# Fitting a nanobody to the ELMO domain of human ELMO domain-containing protein 2

A surface that mixes greasy and charged side chains poses an awkward problem. A binder gains by covering the hydrophobic parts, but every polar group it buries loses water and needs a new partner. This site on the ELMO domain of human ELMO domain-containing protein 2 is such a surface, with helices and loops setting isoleucine, methionine and phenylalanine among amides, acids and bases.

Target sequence: QHEELLMKLWNLLMPTKKLNARISKQWAEIGFQGDDPKTDFRGMGILGLINLVYFSENYTSEAHQILSRSNHPKLGYSYAIVGINLTEMAYSLLKSEALKFHLYNLVPGIPTMEHFHQFYCYLVYEFDKFWFEEEPESIMYFNLYREKFHEKIKGLL

Starting nanobody: QLQLVESGGGLVQAGGSMRLSCAASGFDGPAFVGWHRQAPGKQRELVAKIKKSTTSYDDSVKGRFTISRDNTKNTVYLQMNSLKVEDTAVYYCAALVNEDDRLEDYWGQGTQVTVSS

Predicted structure:
């Protein structure tokens, strides 16, 4: 199941490049940490991969633009790894009731996983914008900017 | 536990060269690795960083310092040439590693570099 979604993710993000093998250094081109992207899905498990695929499939143009910007020589970041971190953020907000309360106020019926996936997409888009607006001095301060972003999102809910 | 250990610092005459090493243990490989420095009474500043094979340098060290990586030894180097008194600082290795779906920053203890005139 992971394997099918991983191949789908690659094809959505890199439609003109063939992946040479399931375990490959090529995965770093879309921001995975190692040669086997399964090892990057830990605490959130398959949900992190589902969200990456969902964003890439439903907002393909935006995903390509953000992937390109993530490779910026000065302000770049690891696209897939940051996307996994944003799944953790979205889930953390859901557990803290902030997102749950927000969804029940916006949705005319019962909130679904589709609404969670849409919120994730909002986070991906807004984080990329926030990151480049802030122009961090060093990627090594990622946690500082992640916290600033997290607080900004909480203030909007 | 993840650890970063700097080595190679010390005293050097202006115009000289020095190579710093940052050995990493306890993880499979960082997303980013960088060198920072902190001179007395100043804020810590980024000197150089490396992601895969892409490197970036502070303007004050461009052309004099080179960051490189040996993945077989899990070690990152900072080659410092044409050293100036202004380069005197504690140099810190830093790495950004994804753990449990959170990127975490790790810092070494630092190594003193002193450039004498």
């Amino acid at each position: 199941q992971h394997e099918e979604l991983l191949m789908k993710l690659w094809n959505l993000l890199m439609p003109t490049k063939k992946l040479n093998a399931r375990i490959s250094k090529q995965w770093a081109e879309i921001g995975f940490q190692g040669d086997d992207p399964k090892t990057d899905f830990r605490g959130m498990g398959i949900l992190g991969l589902i969200n990456l695929v969902y964003f890439s499939e439903n907002y393909t143009s935006e995903a390509h633009q953000i992937l390109s910007r993530s490779n910026h020589p000065k302000l770049g970041y690891s696209y897939a790894i940051v996307g996994i971190n944003l799944t953790e953020m979205a889930y953390s907000l859901l557990k803290s009731e902030a997102l749950k309360f927000h969804l029940y106020n916006l949705v005319p019926g019962i909130p679904t996983m589709e609404h969670f996936h849409q919120f994730y997409c909002y986070l991906v888009y807004e984080f990329d914008k926030f990151w480049f607006e802030e122009e961090p001095e060093s990627i090594m301060y990622f946690n500082l900017y992640r916290e600033k972003f997290h607080e900004k999102i909480k203030g909007l809910l | 536990q993840l650890q970063l250990v700097e080595s190679g610092g010390g005293l050097v005459q202006a115009g000289g060269s020095m190579r710093l090493s940052c050995a990493a243990s306890g993880f499979d490989g960082p997303a980013f690795v960088g060198w920072h420095r902190q001179a007395p009474g100043k804020q810590r500043e980024l000197v150089a960083k490396i992601k895969k094979s892409t490197t970036s340098y502070d303007d004050s060290v461009k052309g004099r310092f080179t960051i490189s990586r040996d993945n077989t030894k899990n070690t990152v180097y900072l080659q410092m040439n044409s050293l100036k008194v202004e380069d005197t600082a504690v140099y810190y290795c830093a790495a950004l590693v994804n753990e449990d779906d959170r990127l975490e920053d790790y810092w070494g203890q630092g190594t003193q570099v002193t450039v004498s005139s």

Numbering is sequential along each chain and follows no antibody scheme. All structures and binding changes here were computed rather than measured, reflecting a model's assessment of each interface.

At the start, the binder's CDR3 loop made most of the contacts. Its L96 and L103 lay against target F142, while N98, D101 and L103 hydrogen-bonded to target N85. Framework residues H36 and W107 covered target M140. A script chose the mutations, applying each set to the running best.

## Variant 1: K51→Q and D101→N

With K51→Q and D101→N in the binder, predicted affinity held about level. In CDR2, K51 had only grazed target S78, whereas Q51 hydrogen-bonded to the backbone of target G76. In CDR3, N101 lost the aspartate's hydrogen bonds to the target backbone at R42, G43 and M44. Gains and losses may have cancelled, and neither mutation was kept.

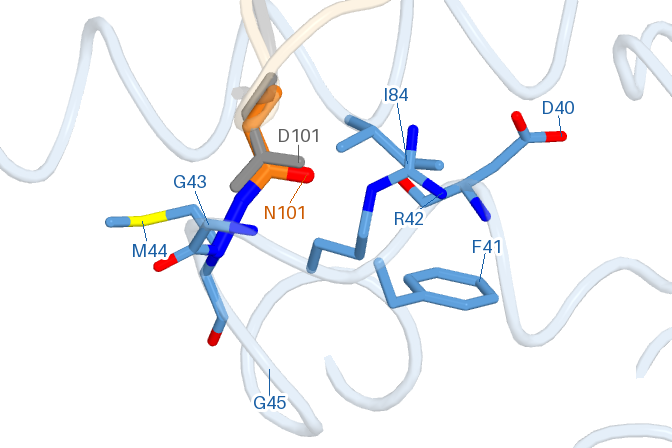
D101→N near target R42, G43 and M44, with the old side chain gray, the new one orange and target residues blue. Each close-up shows one of several predicted models, with close polar atoms joined by dashes; only those that persist from model to model count as bonds in the text.

## Variant 2: L103→I

For L103→I, the prediction showed essentially no change in binding. Like leucine, isoleucine rested against target I81, N85 and F142, and its backbone kept the bonds to N85 and N143 while adding one to R146. The patch seemed to accept either isomer. The starting design remained the running best.

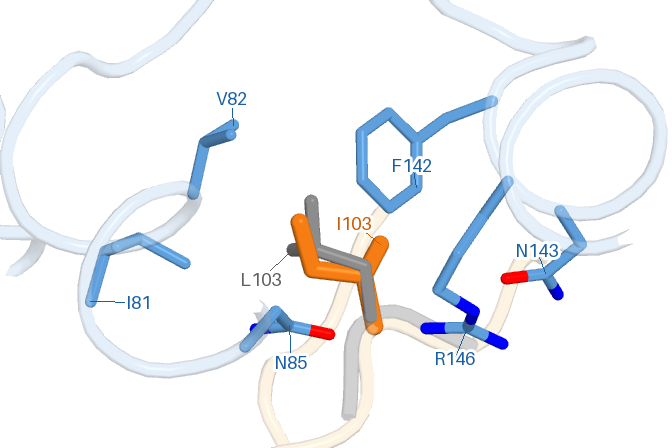
L103→I beside target I81, N85 and F142.

## Variant 3: F32→Y and L103→I

For the F32→Y and L103→I variant, modelled binding stayed about the same. In CDR1, the binder's F32 had touched target Y77 and I139. Tyrosine, with its extra hydroxyl, exchanged that packing for a hydrogen bond to target S78, apparently an even trade. Binder I103 kept leucine's packing partners, and the pair was set aside.

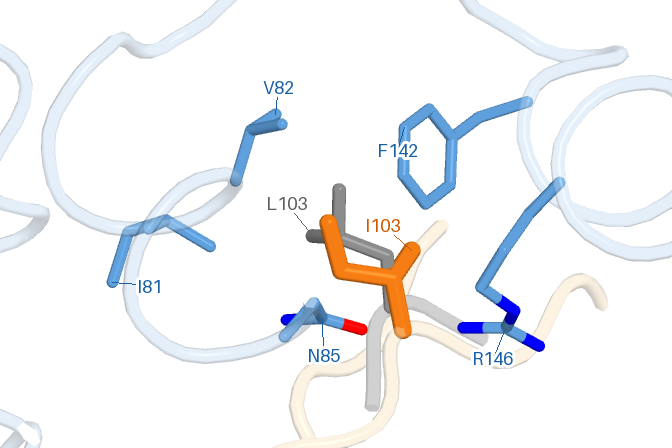
L103→I with target I81, V82, N85, F142 and R146.

## Variant 4: K52→Y

K52→Y made the binder slightly more potent than the running best in the prediction. Both side chains at this CDR2 position leaned on target A28. A rigid ring may cover that small residue better than a flexible lysine, but no new contact explained the gain. Y52 was carried forward.

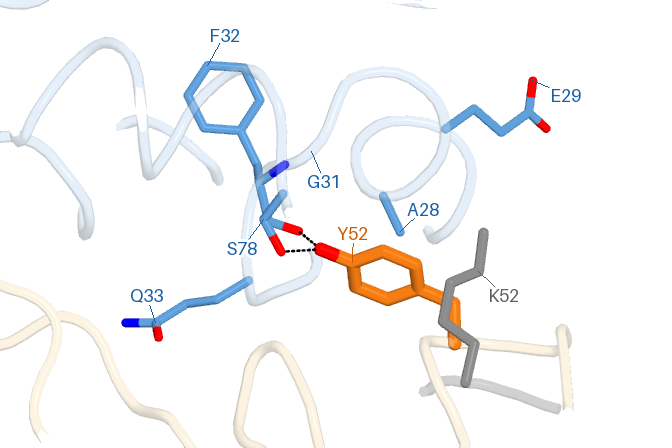
K52→Y near target A28, E29 and Q33.

## Variant 5: K51→F and R102→E

When K51→F and R102→E went in, predicted affinity fell. Binder F51 replaced a hydrogen bond to the target's Y77 backbone with packing against G76, Y77 and I139. In CDR3, R102 had formed salt bridges with target E88 and E147, while E102 placed a negative charge near E88. Repulsion was a plausible cost, though neither mutation was tested alone. Both were dropped.

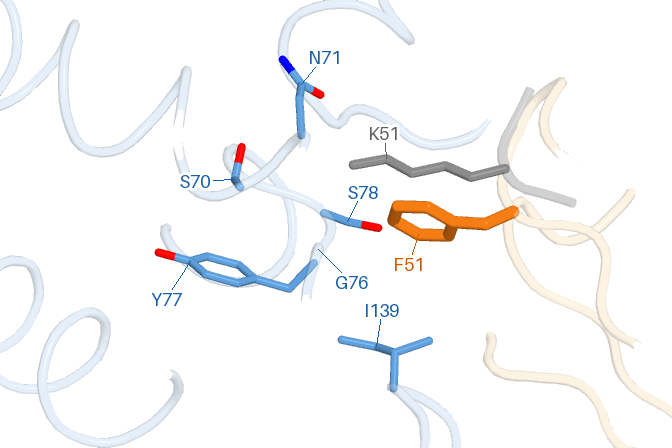
K51→F beside target G76, Y77 and I139.

## Variant 6: A31→H and L103→N

The net effect of A31→H and L103→N on predicted binding was close to none. In CDR1, H31 reached target Q33, S78 and I81 and hydrogen-bonded to S78, where alanine had made little contact. The polar N103 lost leucine's packing against target I81 and N85 but retained its backbone hydrogen bonds. One change may have offset the other, and neither was kept.

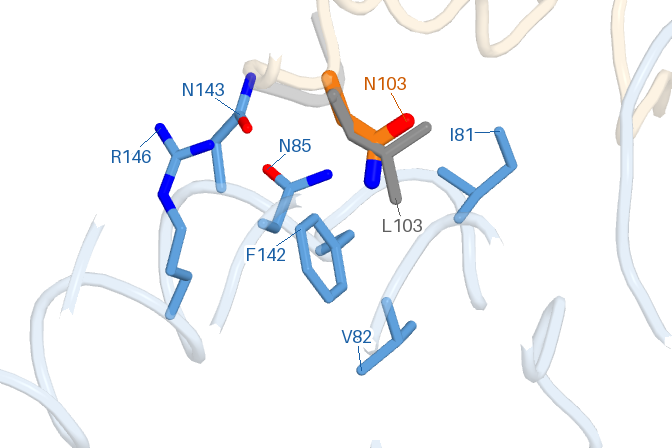
L103→N among target I81, N85, F142 and N143.

## Variant 7: S56→Y and L103→I

For the S56→Y and L103→I variant, predicted binding improved. The small S56 in CDR2 had scarcely reached target P73, but tyrosine lay against both P73 and K74. Aromatic rings pair well with proline and with lysine's hydrocarbon stem. Binder I103 added contact with target V82. Since L103→I had been neutral earlier, Y56 was the likelier contributor, although it was not tested alone. Both joined the running best.

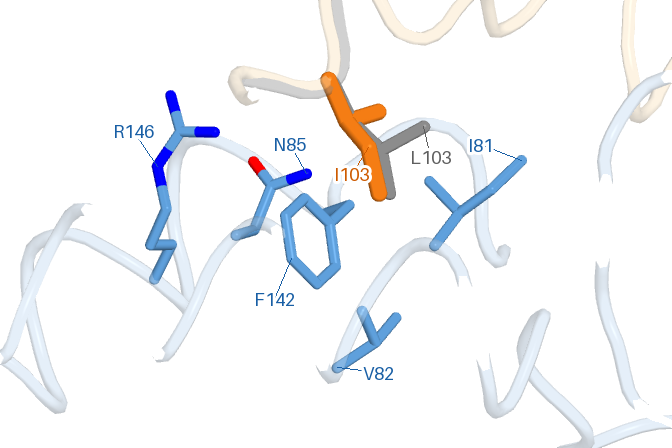
L103→I next to target I81, V82, N85 and F142.

## Variant 8: D101→N

D101→N alone was predicted to make the binder less potent than the running best. Asparagine stayed against target G43 and M44 but lost hydrogen bonds to the M44 backbone and N85, along with packing against I84 and E88. Next door, binder R102 lost its salt bridge to E88.

A carboxylate accepts hydrogen bonds from backbone NH groups well and may have steadied this stretch of CDR3. The same mutation was tolerated in variant 1, so its cost apparently depended on the rest of the binder. D101 stayed.

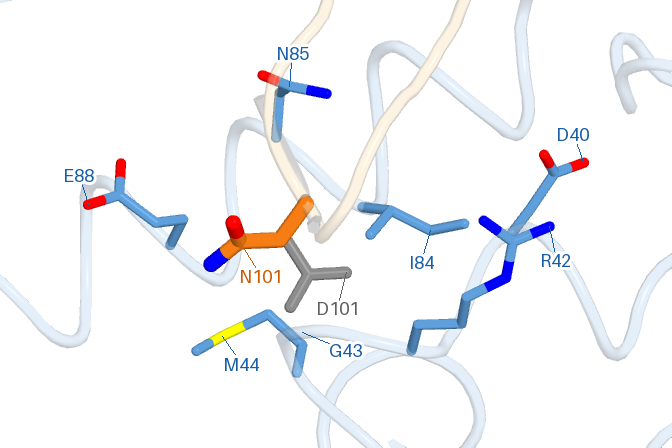
D101→N near target G43, M44, N85 and E88.

## Variant 9: N98→D

Putting N98→D into CDR3 lowered predicted affinity. Aspartate kept the contacts with target Q33 and I81, but lost the hydrogen bond to N85 and brought a negative charge close to target D40. Unlike asparagine, its side chain cannot donate a hydrogen bond, so lost pairing and repulsion could both have mattered. N98 was retained.

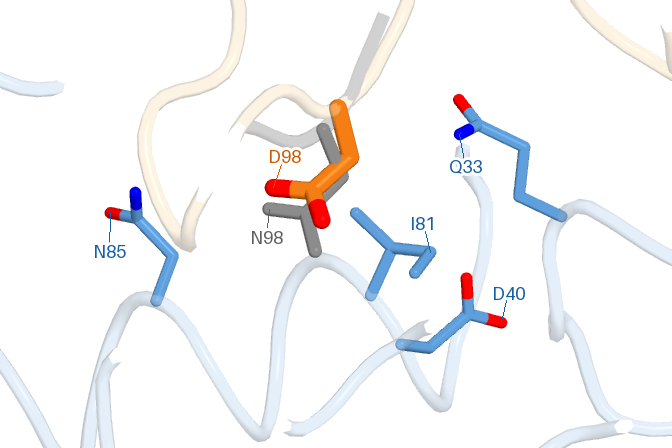
N98→D with target Q33, D40, I81 and N85.

## Variant 10: Y56→Q and L96→K

With Y56→Q and L96→K, predicted binding went sharply downward. Binder Y56 had covered target P73 and K74, and L96 had sat against target I139 and M140. The model could not place this variant reliably, so its new contacts were unknown. Burying lysine in a greasy patch would be costly, but losing the ring may also have hurt. Both were discarded.

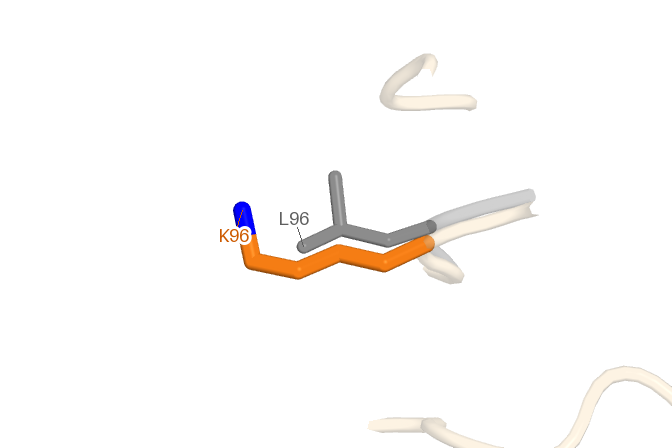
L96→K with the old binder laid onto the new pose, where no target residue is near enough to draw.

## Variant 11: Y52→L and D100→E

For the Y52→L and D100→E variant, binding was expected to persist about unchanged. Leucine preserved the contact with target A28, hinting that position 52 did not strictly need a ring. In CDR3, either acid at position 100 merely brushed target G43. The running best stood.

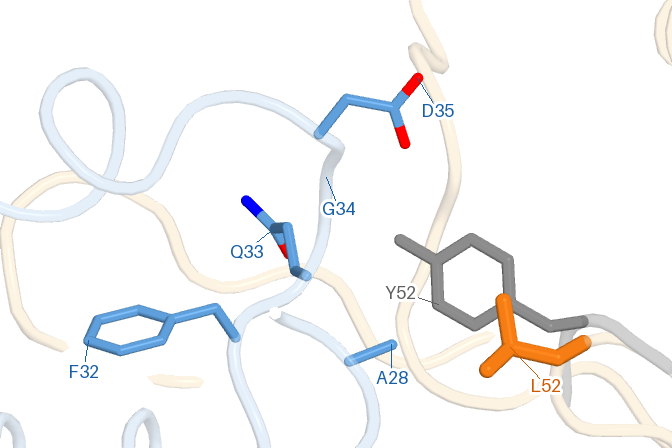
Y52→L near target A28, Q33 and G34.

## Variant 12: V97→Y and R102→E

V97→Y and R102→E left the binder's modelled potency about equal to that of the running best. In CDR3, Y97 settled against target Q33, which valine had hardly reached, while E102 gave up the salt bridges to target E88 and E147. The new packing may have compensated, or those bridges may have mattered less than variant 5 suggested. Neither mutation was kept.

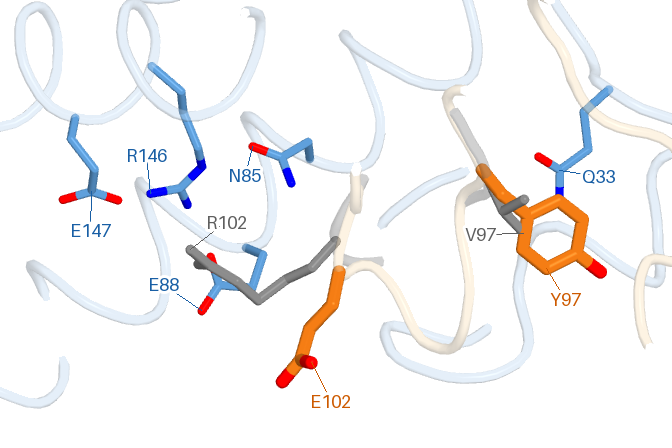
R102→E and V97→Y with target Q33, N85, E88 and E147.

## Variant 13: K49→V and I103→Y

When K49→V and I103→Y were introduced, predicted affinity rose. In CDR2, K49 had hydrogen-bonded to the backbone of target K74, whereas valine made no consistent contact. Binder Y103 stayed against target I81 and F142 and added a hydrogen bond to S78. Elsewhere, framework L46 gained packing and a backbone hydrogen bond with target E137. The contacts alone could not apportion the credit, and both mutations were carried forward.

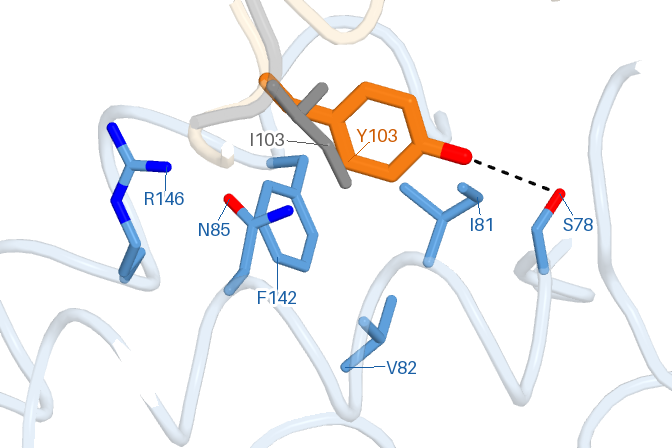
I103→Y beside target S78, I81, N85 and F142.

## Variant 14: Y103→I

The reversal Y103→I moved predicted binding in neither direction. Isoleucine lost the hydrogen bond to target S78 but still touched I81 and F142 and kept the backbone bond to N85. This pointed to K49→V as the main source of the preceding gain, perhaps because it removed a positive charge near target K74. The running best kept Y103.

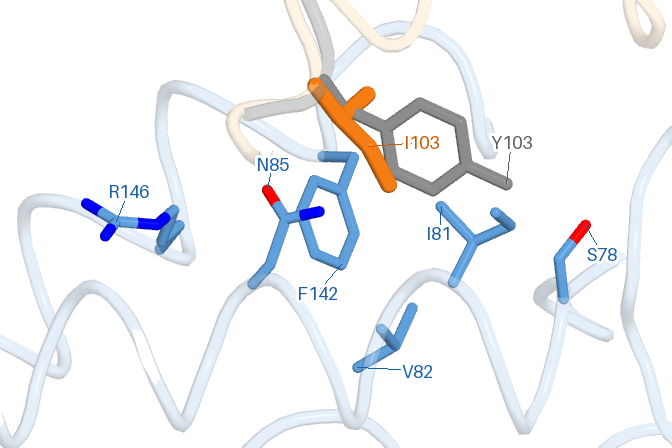
Y103→I beside target S78, I81, N85 and F142.

## The overall best design

Variant 13 was the overall best, carrying K49→V, K52→Y, S56→Y and L103→Y. Its predicted binding was far better than the starting design's, and its interface was modelled with confidence.

Final sequence: QLQLVESGGGLVQAGGSMRLSCAASGFDGPAFVGWHRQAPGKQRELVAVIKYSTTYYDDSVKGRFTISRDNTKNTVYLQMNSLKVEDTAVYYCAALVNEDDRYEDYWGQGTQVTVSS

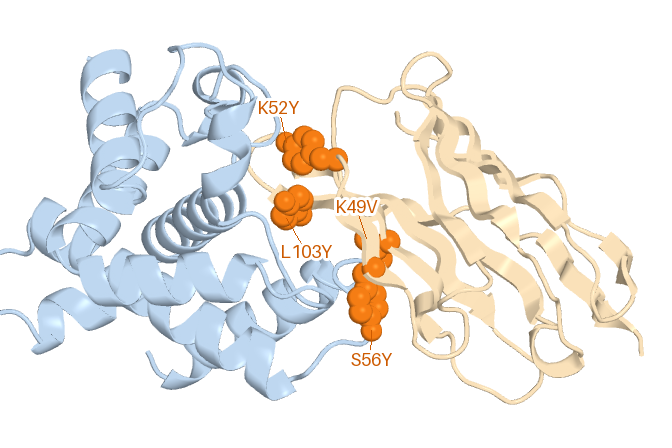
The whole final complex, with the target pale blue, the binder pale orange and side chains that differ from the start as orange spheres.

## What this target wants from a binder

The predictions favored hydrophobic cover for target I139, M140, Y141 and F142, supplied by binder F32, H36, A94, L96 and W107. Beside that patch, they favored a polar network around target N85, with a neutral amide at binder position 98 and an aspartate at 101 facing the target backbone at G43 and M44. Binder position 103 accepted leucine, isoleucine or tyrosine against target I81 and F142, each bonding to N85 through its backbone.

In CDR2, the predictions leaned toward valine over lysine at 49, tyrosine or possibly leucine at 52, and tyrosine at 56 against target P73 and K74.

They argued against an acid at binder position 98, near target D40, and against D101→N on its own. Lysine at 96 combined with loss of the ring at 56 fared worst. Glutamate at 102 was tolerated in only one of its two pairings, leaving arginine the safer predicted partner for target E88 and E147.